# Fitting a nanobody to a PABC domain

How can a binder cover greasy side chains while satisfying the charged groups beside them? This is the problem posed by a largely helical site on the PABC domain of polyadenylate-binding protein, cytoplasmic and nuclear, from Schizosaccharomyces pombe. All structures and binding effects here are computed, not measured.

Target sequence: PERFTAADLAAVPEESRKQVLGELLYPKVFVREEKLSGKITGMLLEMPNSELLELLEDDSALNERVNEAIGVLQEFVD

Starting nanobody: QVQLVESGGALVQPGGSLRLSCAASGFIFRISYMRWYRQAPGKEREWVAGIMAGSSPIKYEDSVKGRFTISRDDARNTVYLQMNSLKPEDTAVYYCAKPNFTRGGDEELYWGQGTQVTVSS

Computed backbone of the complex, before any changes:
């Protein structure tokens, strides 16, 4: 079972919820951007937890957010 | 509270083998990305190997490929580093680590205390 639900997250102490979501997102980001995966995951975690749960279930939406994060990083590179 | 405790470091002869363990607590281990790092005297800490949750990729630094094997036991909350064909240049303190996503991910890791591996020349 790969599914991680809002109920599963509610069982996590609030101070640990971003860590858990990061752990779940990281492999999905890594497949697409190995070297920047930690930085991109950190950028994604600024979104609300409810939105992050949606990204975990929607690879297309996740890819779009990853592309946006890459674009931000490239604006600061010559 | 995240805790990572390494063990298994020892003095061995070149060509020997060691198995390092990292006992983890304070987080959901089975979904975590776990890494080994090492730091030789006078050198910067360097990444050695990483293992993702599930059937995700295992990765190794080039100089240890074919000699070191990272593995995990989710039932025991433990990550391992099997080190074979040890060389003097493998002498280092070995650290278990994981990303701290509440404080920067790969920029700020949770670290263990380290375990000393010495390969006598």
């Amino acid at each position: 079972p790969e599914r991680f639900t809002a109920a599963d997250l509610a069982a996590v102490p609030e101070e640990s919820r971003k860590q858990v979501l990061g752990e779940l997102l990281y492999p999905k980001v890594f497949v697409r951007e190995e070297k920047l995966s930690g930085k991109i995951t950190g950028m994604l975690l600024e979104m609300p937890n409810s939105e992050l749960l949606e990204l975990l279930e929607d690879d297309s939406a996740l890819n779009e957010r990853v592309n946006e994060a890459i674009g931000v990083l490239q604006e600061f590179v010559d | 509270q995240v805790q990572l405790v390494e063990s298994g470091g020892a003095l061995v002869q070149p060509g020997g083998s060691l198995r390092l363990s990292c006992a983890a607590s304070g987080f959901i281990f089975r979904i975590s990305y776990m890494r080994w790092y090492r730091q030789a005297p006078g050198k910067e800490r360097e990444w050695v190997a990483g293992i993702m949750a599930g059937s995700s990729p295992i990765k190794y630094e080039d100089s240890v490929k074919g000699r070191f094997t990272i593995s995990r036991d989710d039932a025991r909350n433990t990550v391992y580093l099997q080190m074979n064909s040890l060389k003097p240049e493998d002498t280092a303190v070995y650290y278990c680590a994981k990303p701290n996503f509440t404080r920067g991910g790969d920029e700020e890791l949770y670290w263990g205390q380290g375990t000393q591996v010495t390969v006598s020349s």

Numbering is sequential along each chain, not by an antibody scheme. Initially, the nanobody's CDR1 loop meets target Glu23, Leu24 and Tyr26, CDR2 covers target Phe30, and CDR3 reaches target residues from Gln19 to Leu45. Every substitution is made in the baseline, the best nanobody so far.

## Design 1

What does leucine in place of Pro99 do?

Prediction: The modelled interface holds steady, and the baseline stays. This CDR3 position trades a backbone hydrogen bond to target Gln19 for contact with target Tyr26, perhaps an even exchange.

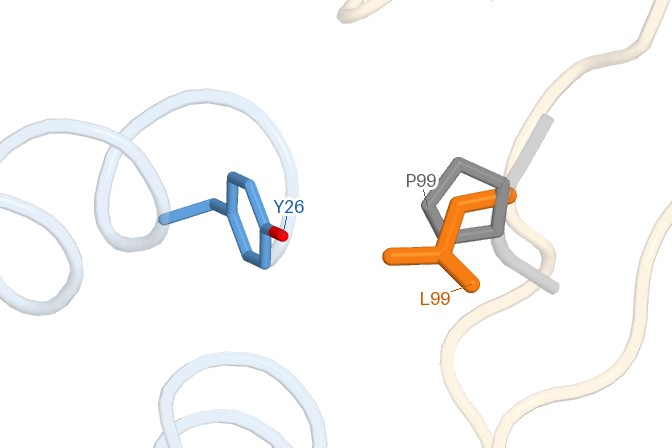
Leucine (orange) replaces Pro99 (gray), with target Tyr26 in blue. Only one of the repeated predictions is pictured each time, with dashes for its possible hydrogen bonds; some don't hold up in repeat predictions, and the text doesn't count them.

## Design 2

What about tyrosine in place of Pro99, with arginine in place of Phe101?

Prediction: The pair is expected to be harmful. Both original backbones bond to target Gln19, and Phe101 nestles between target helices. The new pose is too uncertain to interpret.

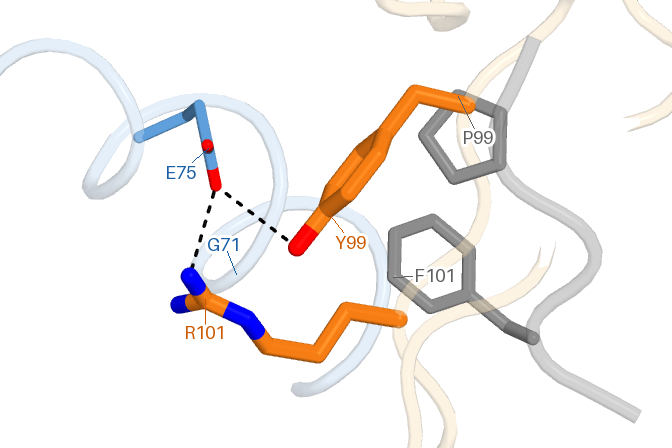
Tyr99 and Arg101 with target Gly71 and Glu75, the old binder overlaid on the new pose.

## Design 3

How do tryptophan in place of Pro57 and isoleucine in place of Phe101 fare?

Prediction: A weaker binder is expected. Pro57, in CDR2, normally rests against target Phe30. No reliable pose emerges, and either substitution could be responsible.

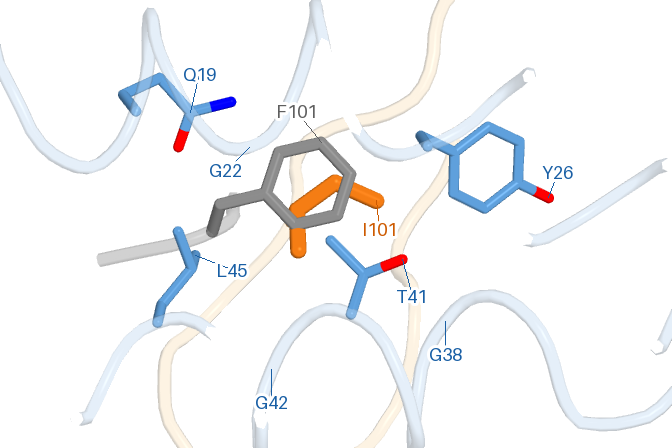
Isoleucine replaces Phe101, with target residues including Gly22, Tyr26 and Thr41.

## Design 4

What follows from lysine in place of Asn100 and proline in place of Arg103?

Prediction: The modelled interface improves greatly, and both CDR3 substitutions enter the baseline. Position 100 only grazes target Gln19, before and after. Arg103 has no stable partner, whereas proline lies against target Lys18, Leu45 and Glu46. Binder Gly104 also gains a backbone-to-backbone hydrogen bond with target Gly42, suggesting a better-seated loop.

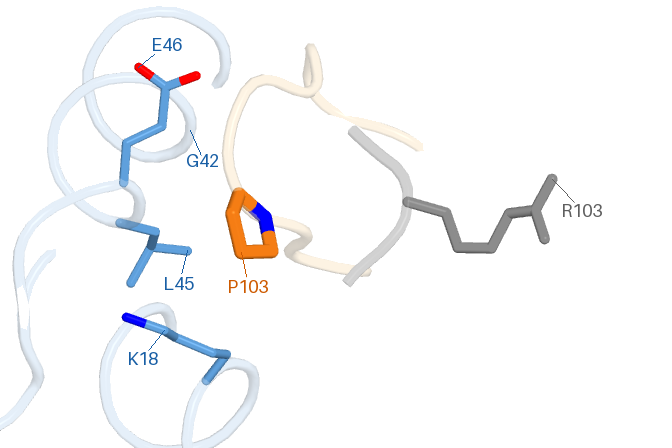
Proline replaces Arg103 near target Lys18, Gly42, Leu45 and Glu46, the old binder overlaid on the new pose.

## Design 5

What happens with glycine in place of Tyr33?

Prediction: This CDR1 substitution is expected to be helpful and is kept. Contact with target Tyr26 disappears, and glycine merely brushes target Glu23, but binder Ile31 now reaches target Val20. Removing the bulky ring may let the loop settle.

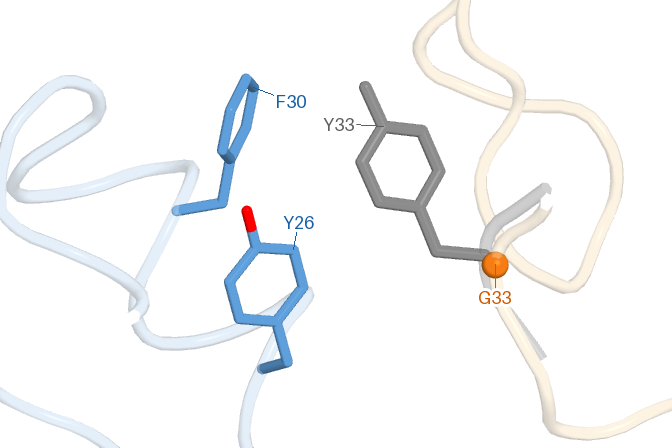
Glycine replaces Tyr33, with target Tyr26 and Phe30.

## Design 6

How does alanine in place of Ser32 compare?

Prediction: The modelled interface deteriorates. Alanine lacks the hydroxyl that hydrogen-bonds to target Glu23, which probably explains the loss.

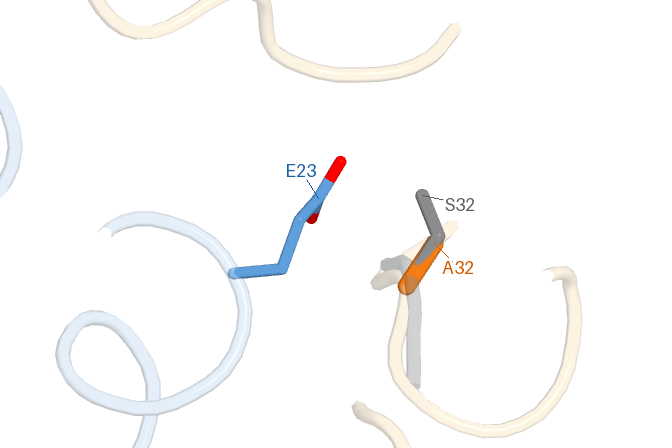
Alanine replaces Ser32 beside target Glu23.

## Design 7

What if alanine in place of Ser32 accompanies alanine in place of Gly33?

Prediction: Together they are expected to be harmless, leaving the baseline unchanged. The bond to target Glu23 is again missing, but Ala33 and Pro99 touch target Tyr26, and binder Arg30 forms a salt bridge with target Glu2. Comparison with design 6 suggests that Ala33 compensates.

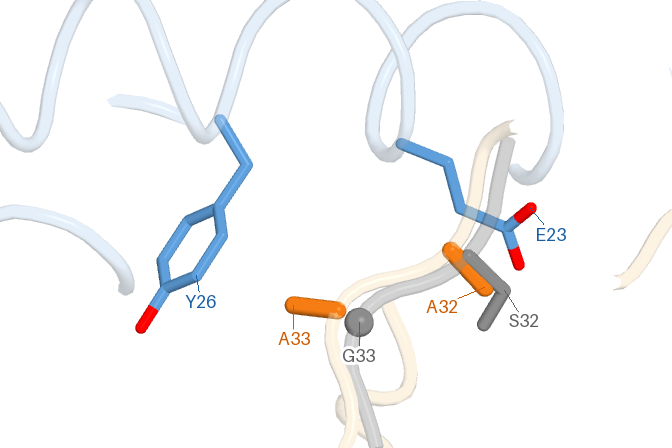
Alanines replace Ser32 and Gly33 near target Glu23 and Tyr26.

## Design 8

What comes of alanine in place of Met52?

Prediction: This is expected to be a much weaker binder. Methionine stretches from CDR2 across target Tyr26 and Phe30. Alanine falls short, probably leaving these hydrophobic rings poorly covered.

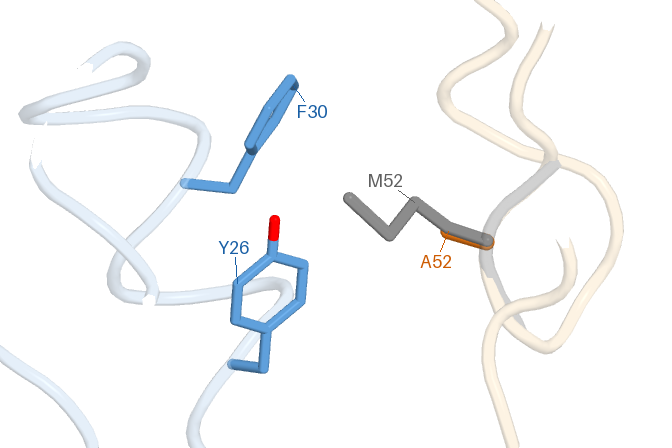
Alanine replaces Met52, with target Tyr26 and Phe30.

## Design 9

How about histidine in place of Lys59?

Prediction: This CDR2 substitution is expected to be harmful. Histidine retains contact with target Phe30 but loses the salt bridge to target Glu34, plausibly because it is shorter and mostly uncharged.

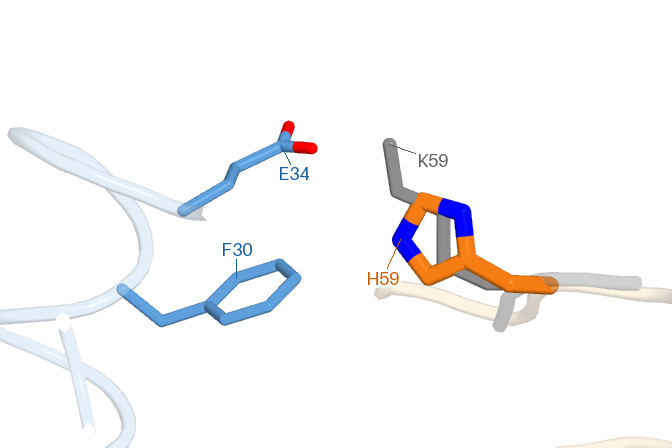
Histidine replaces Lys59 near target Phe30 and Glu34.

## Design 10

What does tyrosine in place of Phe101 do?

Prediction: It is expected to be harmless, though the baseline keeps phenylalanine. Either ring contacts target Gln19, Gly22, Glu23, Tyr26 and Thr41, and the backbone bond to Gln19 survives. The added hydroxyl apparently fits without contributing much.

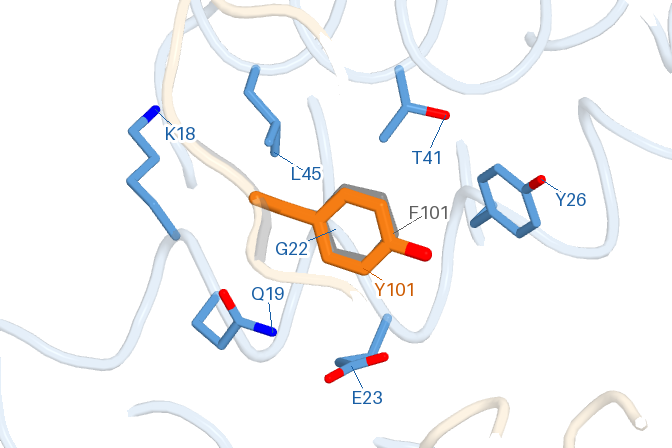
Tyrosine replaces Phe101 among target residues including Gln19, Gly22, Glu23 and Tyr26.

## Design 11

What happens with arginine in place of Pro103?

Prediction: The modelled interface deteriorates sharply. Arginine loses contact with target Leu45 and Glu46 and brings positive charge near target Lys18, where repulsion is likely. Because binder Lys100 remains, this reversal points to proline as the main contributor in design 4.

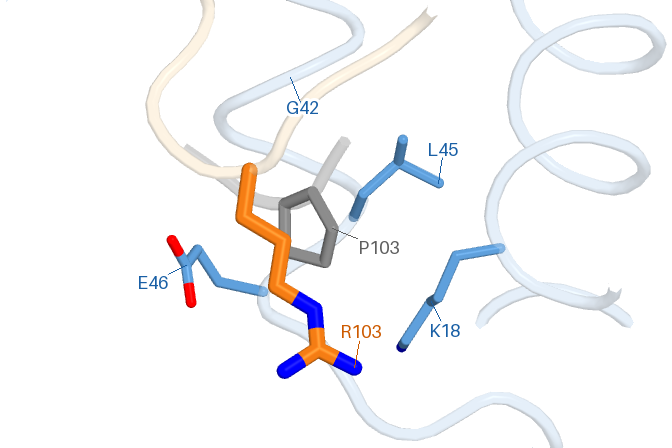
Arginine replaces Pro103, with target Lys18, Gly42, Leu45 and Glu46.

## Design 12

How does threonine in place of Phe101 fare?

Prediction: A far weaker binder is expected. Small, polar threonine probably cannot fill the ring's space between target Gly22, Tyr26 and Thr41, although there is no dependable pose to confirm this.

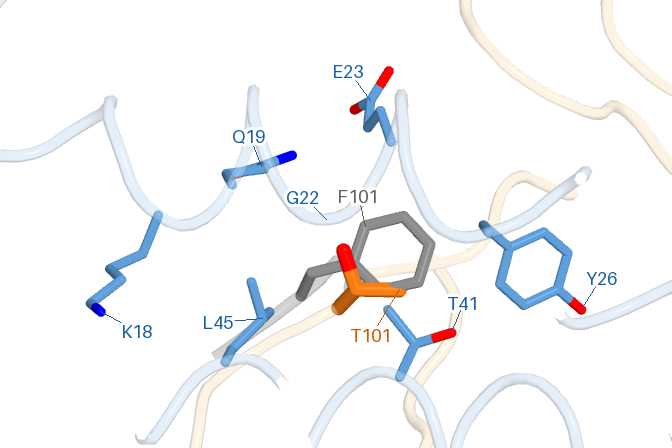
Threonine replaces Phe101, with target residues including Gly22, Tyr26 and Thr41.

## Design 13

What about leucine in place of Ile28, with arginine in place of Pro103?

Prediction: The combination is expected to be very harmful. Ile28, in CDR1, only skims target Phe4, Val12 and Val20. The new contacts are uncertain, but design 11 suggests that replacing Pro103 is enough to explain the decline.

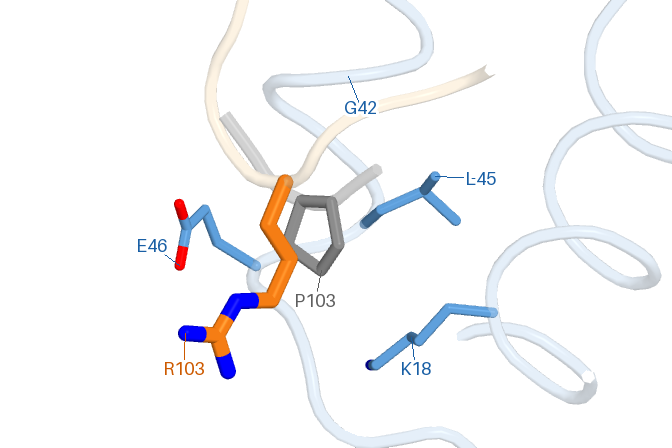
Arginine replaces Pro103, shown with target Lys18, Gly42, Leu45 and Glu46.

## Design 14

What follows from alanine in place of Gly33 and arginine in place of Pro99?

Prediction: The modelled interface deteriorates. Ala33 gains a backbone bond to target Glu23 and touches target Tyr26, while Arg99 keeps the backbone bond to target Gln19 and reaches target Gly38. Binder Asp106 loses its bond to the backbone of target Lys39, but it does so in design 7 too, so the contacts offer no clear explanation.

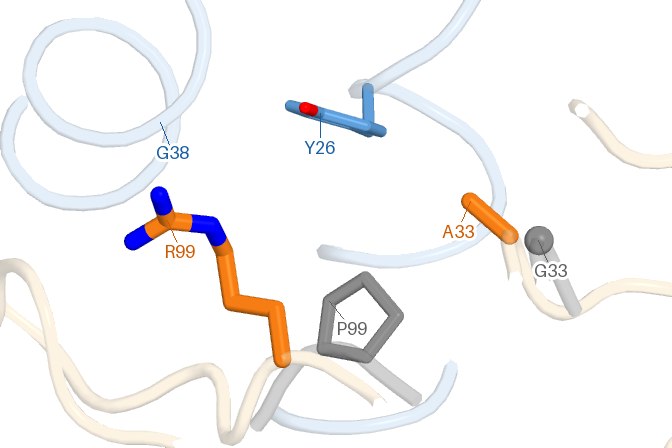
Alanine replaces Gly33 and arginine replaces Pro99, near target Tyr26 and Gly38.

## Design 15

How do alanine in place of Gly33 and leucine in place of Met52 compare?

Prediction: Expected binding is about level, so neither is kept. Leucine covers target Tyr26 and Phe30 as methionine does, adding target Pro27, and Ala33 also meets Tyr26. At least alongside Ala33, another sizeable hydrophobic residue seems to serve at position 52.

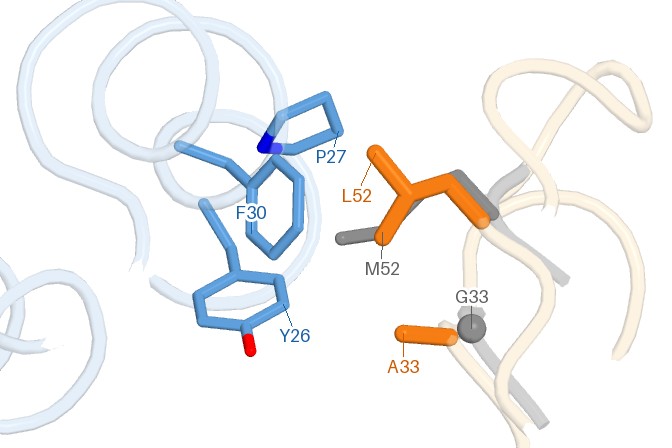
Alanine replaces Gly33 and leucine replaces Met52, beside target Tyr26, Pro27 and Phe30.

## Design 16

What comes of asparagine in place of Ser32?

Prediction: The modelled interface deteriorates badly. Asparagine touches target Glu23 without reproducing serine's hydrogen bond, and binder Ile31 loses contact with target Val20. The larger amide may fit poorly despite being polar.

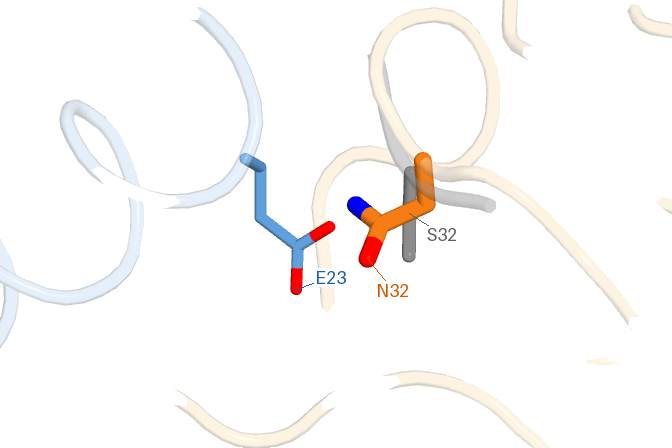
Asparagine replaces Ser32 beside target Glu23.

## Design 17

What does leucine in place of Pro99 do in the current baseline?

Prediction: A stronger binder is expected, and leucine is kept. Unlike in design 1, it lies against target Tyr26 while preserving the backbone bond to target Gln19. Binder Phe101 also gains contact with target Leu45. Removing Tyr33 may have made room, although positions 100 and 103 have changed too.

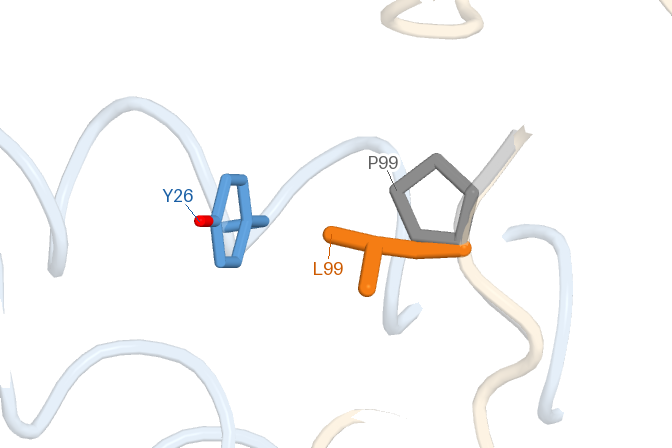
Leucine replaces Pro99 beside target Tyr26.

## What this target wants

Design 17 is the best overall, carrying Gly33, Leu99, Lys100 and Pro103. Its interface is confidently modelled, and it is expected to be a much stronger binder than the start.

Final sequence: QVQLVESGGALVQPGGSLRLSCAASGFIFRISGMRWYRQAPGKEREWVAGIMAGSSPIKYEDSVKGRFTISRDDARNTVYLQMNSLKPEDTAVYYCAKLKFTPGGDEELYWGQGTQVTVSS

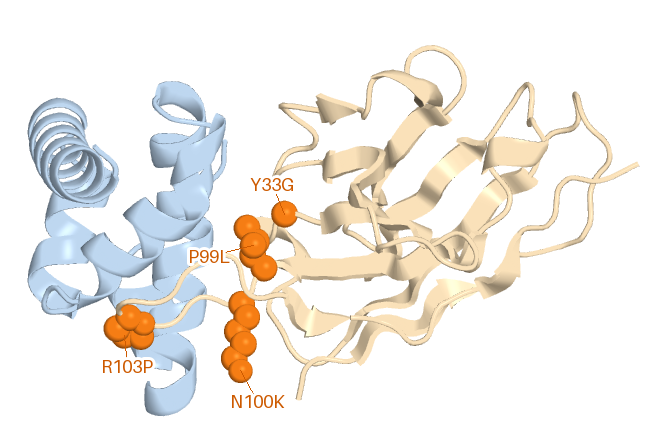
The final complex, with the target pale blue, the binder pale orange and side chains that differ from the start as orange spheres.

In CDR3, the predictions favor phenylalanine or tyrosine at 101 between the target helices, and proline at 103 against target Lys18, Leu45 and Glu46. Around target Tyr26 and Phe30, they favor a sizeable hydrophobic residue at binder position 52, a small one at 33 and, with the other retained substitutions present, leucine at 99. The preferred polar partners are Ser32 for target Glu23 and Lys59 for target Glu34. Binder Lys100 has no separately established benefit.

The predictions argue against arginine at 103, threonine at 101, alanine at 52 and histidine at 59, and against losing the Ser32 hydrogen bond without compensation.